Biochemist: The target is a DUF1499 domain-containing protein from Alphaproteobacteria.
Target sequence: MPTASGIVDEPGGARGFLPMADAGAGLDRLAALVEATPRATRLAGSVDEGRITWVVRSAVWGFPDYVTAEAGPEGLAVWSRLRYGRSDLGMNRARLEAWFARL
Starting antibody, heavy and light variable chains: VH: QVQLQQPGAELVRPGASVKLSCKASGYTFTDAYMNWFKQRPDQGLEWIGRIIPDTGRIHYNQKFKDKAILTVDRSSSTAYMQLSSLTSEDSAVYYCTRHDVPYGSPGGKEYWGQGTSVTVSS VL: DVVMTQTPLSLPVSLGDQASISCRSSQTLKNFLGLTYLHWYLQKPGQSPKLLIYKVSNRYSGVPDRFSGSGSGTDFTLKISRVEAEDLGVYFCSQSSRLPITFGGGTKLEIK

Predicted starting complex, target first:
Amino acid sequence: MPTASGIVDEPGGARGFLPMADAGAGLDRLAALVEATPRATRLAGSVDEGRITWVVRSAVWGFPDYVTAEAGPEGLAVWSRLRYGRSDLGMNRARLEAWFARL
Amino acid sequence: QVQLQQPGAELVRPGASVKLSCKASGYTFTDAYMNWFKQRPDQGLEWIGRIIPDTGRIHYNQKFKDKAILTVDRSSSTAYMQLSSLTSEDSAVYYCTRHDVPYGSPGGKEYWGQGTSVTVSS
Amino acid sequence: DVVMTQTPLSLPVSLGDQASISCRSSQTLKNFLGLTYLHWYLQKPGQSPKLLIYKVSNRYSGVPDRFSGSGSGTDFTLKISRVEAEDLGVYFCSQSSRLPITFGGGTKLEIK
């Protein structure tokens, strides 16, 4: 897994890391971006707890993806993955790339 | 170069409050978490919480939420911890620390103050 | 809270011996990126703790290569290949993977 900025693919998902001194502020900014995404709902967590999980559903079939972000000692860790299946057609990576570009 | 200066000792009475200082020098005060730890001889080290000087954001250990208040004064590069309603269980050495992120990078270093010994005595 | 359990509590050695200290966490310290924020500190009498090993196995600046850390998940080990007099003191493991930050109870490395 990266210790510098980067995104790593996995079956059905992607994991990203963004180094930063104030990962709590990063988590707060990420929450605003995720919660502005269509069909995204916070399931658990808060900035104060340092970890948040969302579900993001597809438009047509409503298939859930889970997004978990955690403010760690070296930066912000984010995991975006399908609930079901193994292939996301690069969707989770693309999602993380778009969000990281705006952080 | 980087120094975290703490008073060596504080003697206080039960029920009082004390405000412990941690003056930072030799680096940019706003870049890193300032952590506070409590150490008693028989109970090891406990994390009290941390504050980010730039934003003022605080994360408390729930155990200390009603005991400690963390603040910063950016103009004097000083972090403070106020302890209230003191009892003998609050007698300990209290450390402030600075930790740069990420670990191992240039400037990614960890610094500890020398500690303030607080004695709560009737 | 993540409970950190260190063994042994006291470790008597002769100078030049190898020493090994164990730390176990009540939960995995590996996050979903595979990063593990398990650290080792040495505290000498009258001093503040000093960082030795960060993120399981990385030696902090100025730490001699006779110190090594290993482990994963919940089980971690600090080893000293040849103990020197300056290594005596109390060793703590610490985790910062999850808040609150927690420490082991300490291991006193002392001369037999």
Residues are counted sequentially along each chain. Structures and binding outcomes here are all computed from predicted interfaces, and none has been measured. The first design changes light Tyr37 to Arg, in CDR-L1. The starting antibody has no reliably placed interface, so I can't say what Tyr37 touches. Does the variant show enhanced predicted affinity over the reference, which for now is the starting antibody?

Structural biologist: No, the prediction is diminished affinity, so the starting antibody remains the reference. Arg37 isn't placed reliably either, so the contacts don't explain the result. All we can say is that a flexible positive charge has replaced an aromatic ring.

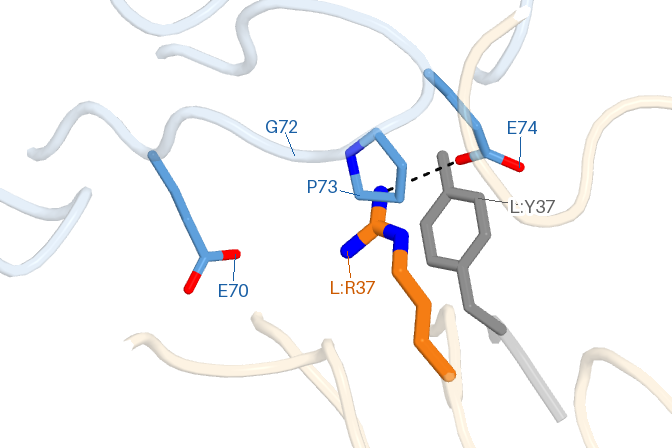
Light Tyr37 to Arg, with the old side chain in gray, the new one in orange and the target's Glu70, Gly72, Pro73 and Glu74 in blue. In every panel, a dashed line is a polar contact in that particular model; only those that persist from model to model count as bonds in the text.

Biochemist: Next is heavy Val101 to Glu, in CDR-H3, again with no dependable contacts for the old residue. Does it make this a better binder?

Structural biologist: No, a worse one by prediction, and the reference stands. The new residue has no trustworthy position. The substitution trades a nonpolar side chain for a negative charge, which may be costly if this loop meets a nonpolar or acidic surface.

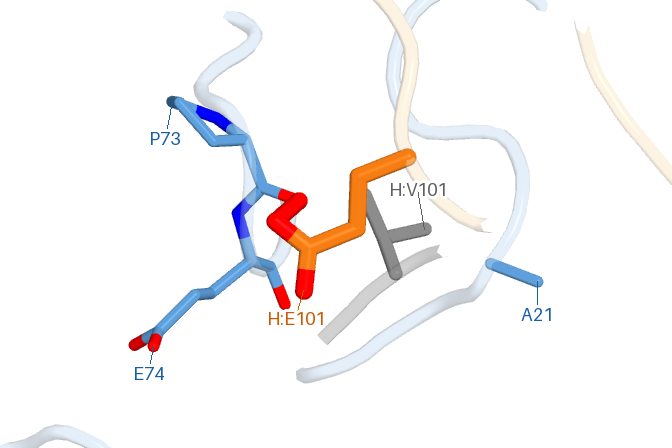
Heavy Val101 to Glu, with the old binder laid onto the new pose and the target's Ala21, Pro73 and Glu74 shown.

Biochemist: Now two substitutions together: heavy Asp31 to Tyr in CDR-H1 and heavy Arg57 to Tyr in CDR-H2. Neither original residue has a reliable contact. Does the pair reduce how well the binder is predicted to hold the target?

Structural biologist: Yes, the predicted hold is reduced, and the reference is unchanged. Both substitutions remove a charge and add an aromatic ring, but with no dependable pose and no single variant here, the loss can't be assigned to either one.

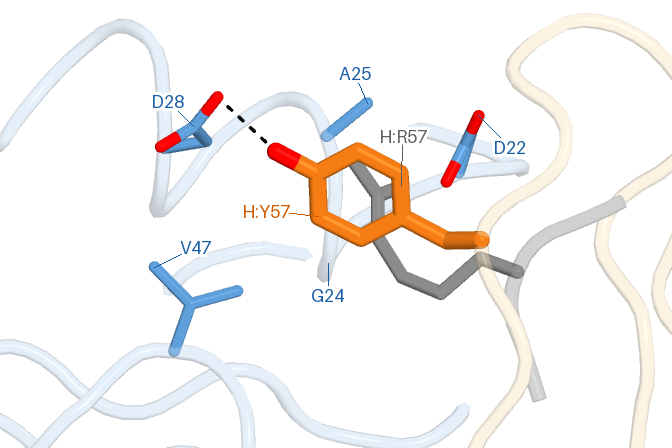
Heavy Arg57 to Tyr, with the target's Asp22, Gly24, Ala25, Asp28 and Val47 shown.

Biochemist: Another pair: heavy Asp31 to Glu in CDR-H1 and light Ser97 to Pro in CDR-L3. The old contacts are still unknown. Is this predicted to improve or spoil binding?

Structural biologist: It tends to spoil it, according to the prediction, so the starting antibody is kept. Asp to Glu preserves the charge and lengthens the side chain, while proline stiffens the backbone. Either could matter, and the uncertain pose doesn't say which does.

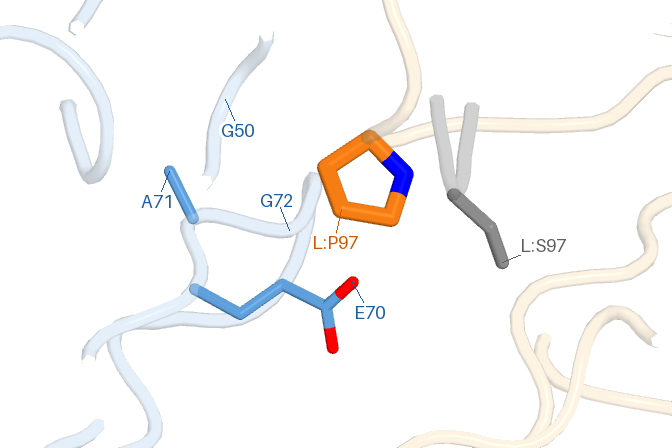
Light Ser97 to Pro, with the old binder laid onto the new pose and the target's Gly50, Glu70, Ala71 and Gly72 shown.

Biochemist: Then heavy Tyr103 to Lys in CDR-H3, combined with light Phe32 to Tyr in CDR-L1. Again, there are no reliable starting contacts. Can this be regarded as beneficial for engaging the target?

Structural biologist: No, it is predicted to be detrimental, and the reference doesn't move. One substitution swaps an aromatic ring for a charge; the other only adds a hydroxyl. The first is the more drastic change, but the design doesn't separate them.

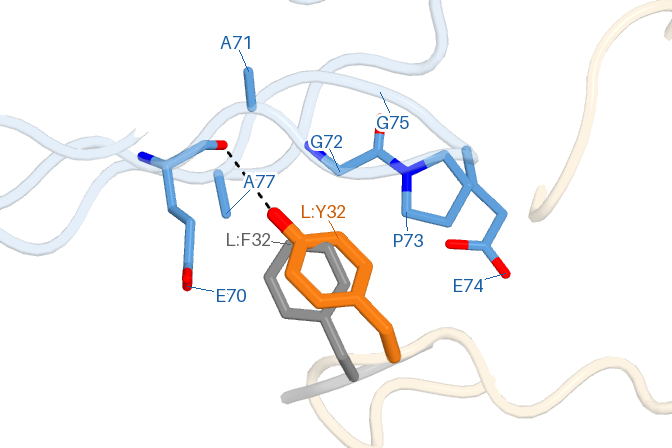
Light Phe32 to Tyr, with the old binder laid onto the new pose and the target's Glu70, Ala71, Gly72, Pro73, Glu74, Gly75 and Ala77 shown.

Biochemist: Heavy Tyr33 to Val, in CDR-H1, is a single substitution. Tyr33 has no dependable contact to report. Is the predicted affinity enhanced?

Structural biologist: Yes, enhanced, and this design becomes the reference. Its interface can now be read: Val33 rests against the target's Ala21. A compact nonpolar side chain probably suits a small alanine better than a bulky tyrosine, though we can't see how Tyr33 sat before.

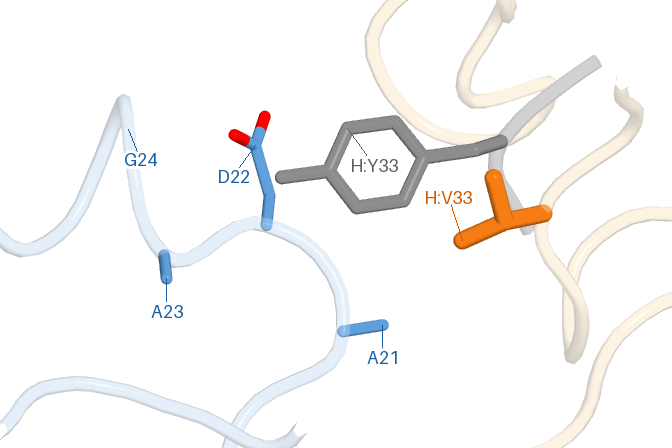
Heavy Tyr33 to Val, with the target's Ala21, Asp22, Ala23 and Gly24 shown.

Biochemist: On that design, light Leu33 in CDR-L1 becomes Phe. Leu33 lies against the target's Arg15, Phe17 and Ala77. Does the substitution make a better binder?

Structural biologist: Yes, it is predicted to, and it is carried forward alongside heavy Val33. The pose shifts, and Phe33 now contacts the target's Met1, Glu70, Ala77, Val78 and Trp79. Nearby, light Asn31 gains a hydrogen bond to Glu70, while light Phe32 gives up a backbone hydrogen bond to Arg15. The likely gain is a larger aromatic surface against a mostly nonpolar patch.

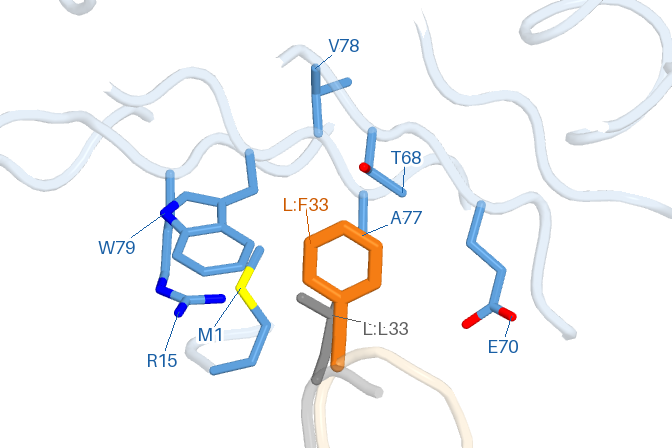
Light Leu33 to Phe, with the old binder laid onto the new pose and the target's Met1, Arg15, Thr68, Glu70, Ala77, Val78 and Trp79 shown.

Biochemist: Heavy Arg57 to Lys, in CDR-H2, keeps the positive charge. In the reference, Arg57 forms a salt bridge with the target's Asp22 and also touches Ala25. Does the change reduce the predicted hold?

Structural biologist: Yes, and by a large margin, so Arg57 stays. Lys57 keeps only a marginal contact with Asp22, with no salt bridge. Heavy Val101 also loses Ala21, and light Leu35 loses Thr3. Charge alone seems insufficient here; arginine's larger, flatter head group probably matters too.

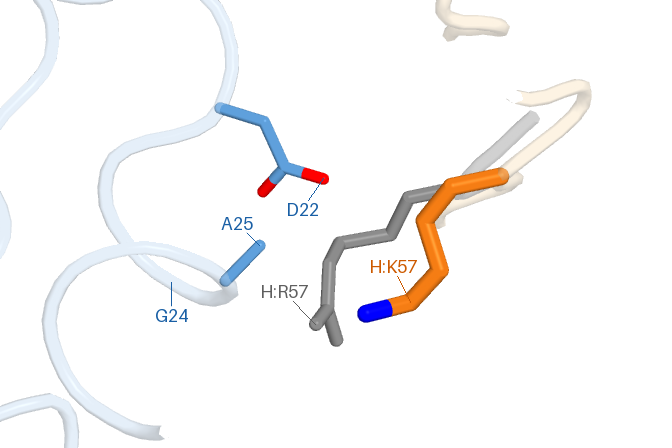
Heavy Arg57 to Lys, with the target's Asp22, Gly24 and Ala25 shown.

Biochemist: In CDR-H3, heavy Pro102 becomes Glu. Pro102 sits against the target's Pro19 and Glu74. Is this predicted to improve or spoil binding?

Structural biologist: It tends to spoil it badly in the prediction, and the reference holds. Glu102 has no reliable placement. A likely reason is charge: a second acid is being introduced where proline had met the target's Glu74.

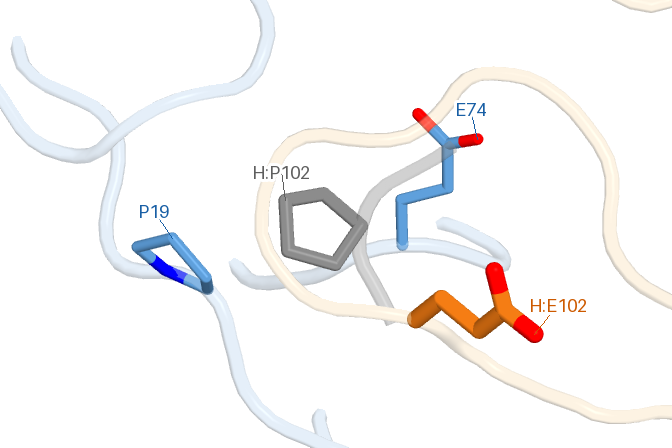
Heavy Pro102 to Glu, with the target's Pro19 and Glu74 shown.

Biochemist: Heavy Arg57 to Lys returns, this time with light Leu35 to Phe in CDR-L1. Arg57 has its salt bridge to Asp22 and its contact with Ala25; Leu35 touches the target's Met1 and Thr3. Can the pair be regarded as beneficial?

Structural biologist: No, it is predicted to be strongly detrimental, and neither substitution is kept. Both new residues lack a dependable position. The lysine alone already gives a large predicted loss, so this says little about phenylalanine at light 35, except that it doesn't rescue the design.

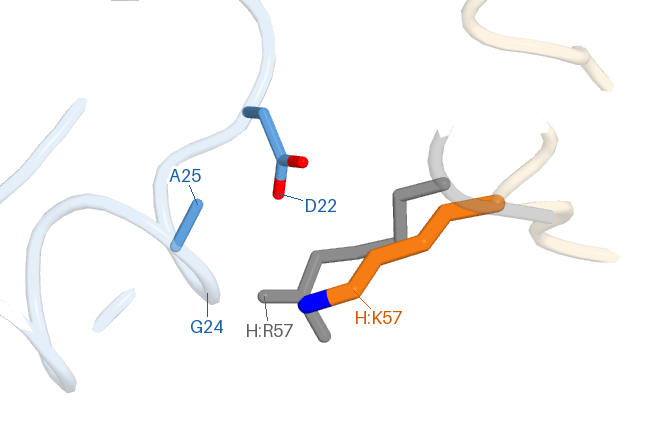
Heavy Arg57 to Lys, with the target's Asp22, Gly24 and Ala25 shown.

Biochemist: Light Phe33 to Pro revisits CDR-L1. Phe33 covers the target's Met1, Glu70, Ala77, Val78 and Trp79. Does the variant show enhanced predicted affinity?

Structural biologist: No, it is greatly diminished, so Phe33 remains. The pose moves, leaving Pro33 with only a slight contact at the target's Val8. Light Asn31 loses Glu70, and although heavy Arg50 gains a hydrogen bond to the backbone of Pro73, that doesn't compensate. Proline offers less surface and no aromatic ring, and it may also restrict the loop.

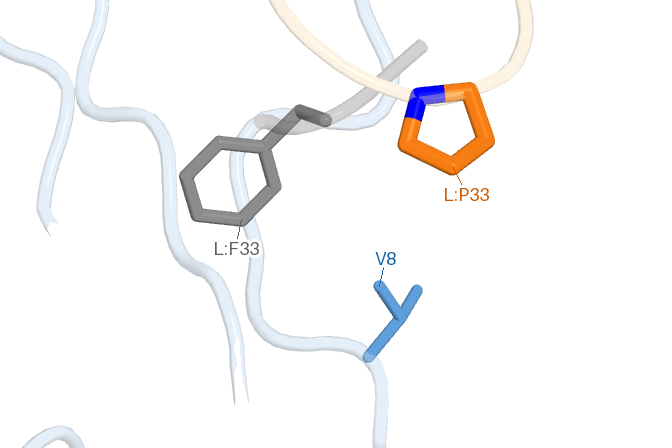
Light Phe33 to Pro, with the old binder laid onto the new pose and the target's Val8 shown.

Biochemist: Light Tyr37 comes up again, now to Val. In the reference, Tyr37 packs against the target's Pro73 and Glu74 and hydrogen-bonds to Glu74. Does valine make this a better binder?

Structural biologist: No, a far worse one by prediction, and Tyr37 is retained. Val37 isn't placed with confidence. Valine has neither the ring nor the hydroxyl, so it probably can't replace both the packing and the polar contact.

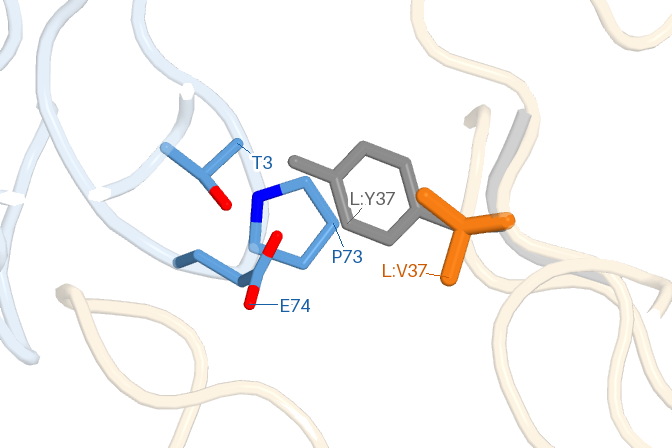
Light Tyr37 to Val, with the variant laid onto the earlier design's pose and the target's Thr3, Pro73 and Glu74 shown.

Biochemist: Next, heavy Ala32 to Leu in CDR-H1 is paired with heavy Arg57 to Asp in CDR-H2. Ala32 makes only a faint contact with the target's Ala21, while Arg57 has the salt bridge to Asp22 and touches Ala25. Is the predicted hold reduced?

Structural biologist: Yes, heavily, and the reference is unchanged. Neither new residue is reliably positioned. Asp57 would put like charge near Asp22, a plausible cause, but the bulkier Leu32 could contribute as well.

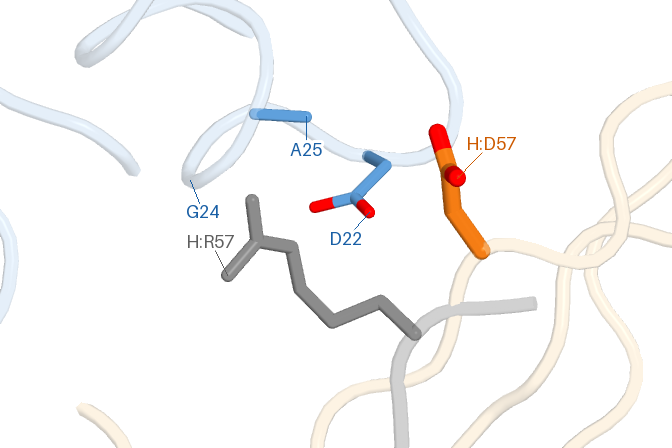
Heavy Arg57 to Asp, with the target's Asp22, Gly24 and Ala25 shown.

Biochemist: Heavy Asp31 to Ser is now joined to light Phe33 to Pro. Asp31 lies against the target's Ala21, and Phe33 covers the patch from Met1 to Trp79 described earlier. Is binding predicted to improve or spoil?

Structural biologist: It is predicted to spoil severely, so both original residues stay. No dependable pose remains for either new one. Proline at light 33 is already very costly alone, so the effect of serine at heavy 31 can't be judged.

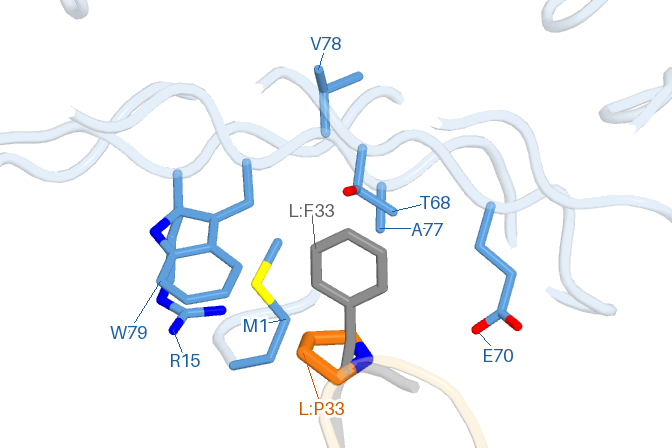
Light Phe33 to Pro, with the variant laid onto the earlier design's pose and the target's Met1, Arg15, Thr68, Glu70, Ala77, Val78 and Trp79 shown.

Biochemist: What about light Tyr37 to His? The tyrosine has its packing on Pro73 and Glu74 and its hydrogen bond to Glu74, and histidine is also aromatic and polar. Can it be regarded as beneficial?

Structural biologist: No, the prediction is strongly detrimental, and Tyr37 stays. His37 has no reliable placement. Being aromatic and polar is apparently not enough; the smaller ring may not fill tyrosine's place.

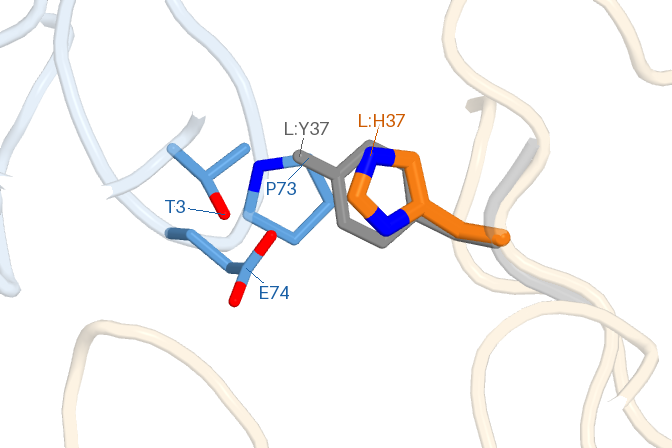
Light Tyr37 to His, with the variant laid onto the earlier design's pose and the target's Thr3, Pro73 and Glu74 shown.

Biochemist: Two light-chain substitutions together: Lys55 to His in CDR-L2 and Ser96 to Asn in CDR-L3. Lys55 hydrogen-bonds to the target's Thr3 and forms a salt bridge with Glu74; Ser96 only grazes Pro73. Does the pair show enhanced predicted affinity?

Structural biologist: Yes, enhanced, and both become part of the reference. His55 hydrogen-bonds to Glu74, and Asn96 now packs against Pro73. Heavy Asp31 gains a hydrogen bond to the backbone of Ala21, and heavy His99 reaches Glu74. There are losses too: the lysine salt bridge, and light Tyr37's hydrogen bond to Glu74. Asn96's larger side chain may help at Pro73, but the two substitutions aren't separated.

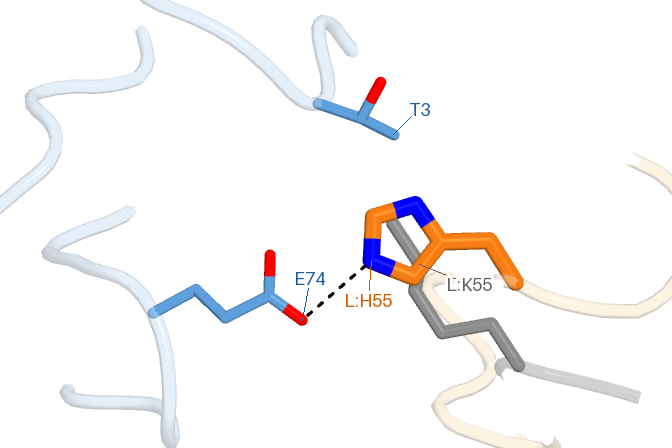
Light Lys55 to His, with the target's Thr3 and Glu74 shown.

Biochemist: So which design finishes as the overall best?

Structural biologist: This last one, with heavy Val33 and light Phe33, His55 and Asn96. It is predicted to bind far better than the starting antibody, through a confidently modelled interface.
Final antibody, heavy and light variable chains: VH: QVQLQQPGAELVRPGASVKLSCKASGYTFTDAVMNWFKQRPDQGLEWIGRIIPDTGRIHYNQKFKDKAILTVDRSSSTAYMQLSSLTSEDSAVYYCTRHDVPYGSPGGKEYWGQGTSVTVSS VL: DVVMTQTPLSLPVSLGDQASISCRSSQTLKNFFGLTYLHWYLQKPGQSPKLLIYHVSNRYSGVPDRFSGSGSGTDFTLKISRVEAEDLGVYFCSQNSRLPITFGGGTKLEIK

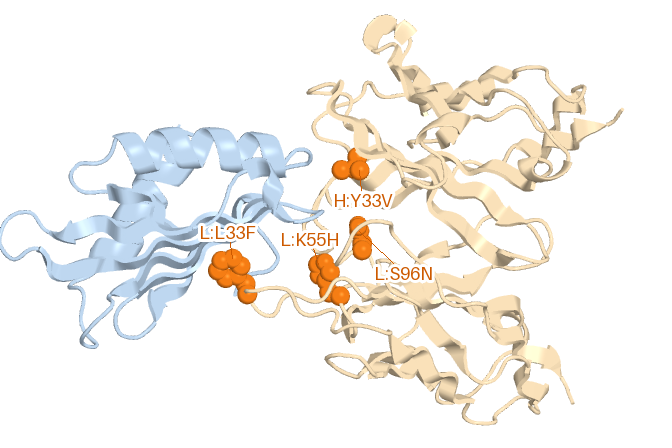
The whole final complex, with the target in pale blue, the binder in pale orange and the side chains that differ from the start as orange spheres.

Biochemist: What, then, does this target want from a binder?

Structural biologist: The predictions favor three things. Around the target's Ala21 and Asp22, they favor arginine at heavy 57, where lysine alone costs a great deal and aspartate or tyrosine fare poorly in pairs. Beside it, they favor a compact nonpolar residue at heavy 33. Heavy Asp31 makes a useful-looking contact, but its replacements were all tried in combinations, so its importance is unsettled.

On the patch formed by Met1, Ala77, Val78 and Trp79, they favor a broad aromatic side chain at light 33: phenylalanine over leucine, with proline to be avoided.

Around Pro73 and Glu74, they favor tyrosine at light 37, since arginine, valine and histidine each do worse. Its hydrogen bond to Glu74 is absent from the final design, so packing may be the steadier part of its role. Keep heavy 102 as proline and avoid an acid there; an acid at heavy 101 also looks unfavorable, though it was tried only before the pose was clear. Histidine at light 55 and asparagine at light 96 are favored as a pair, with their separate shares unknown.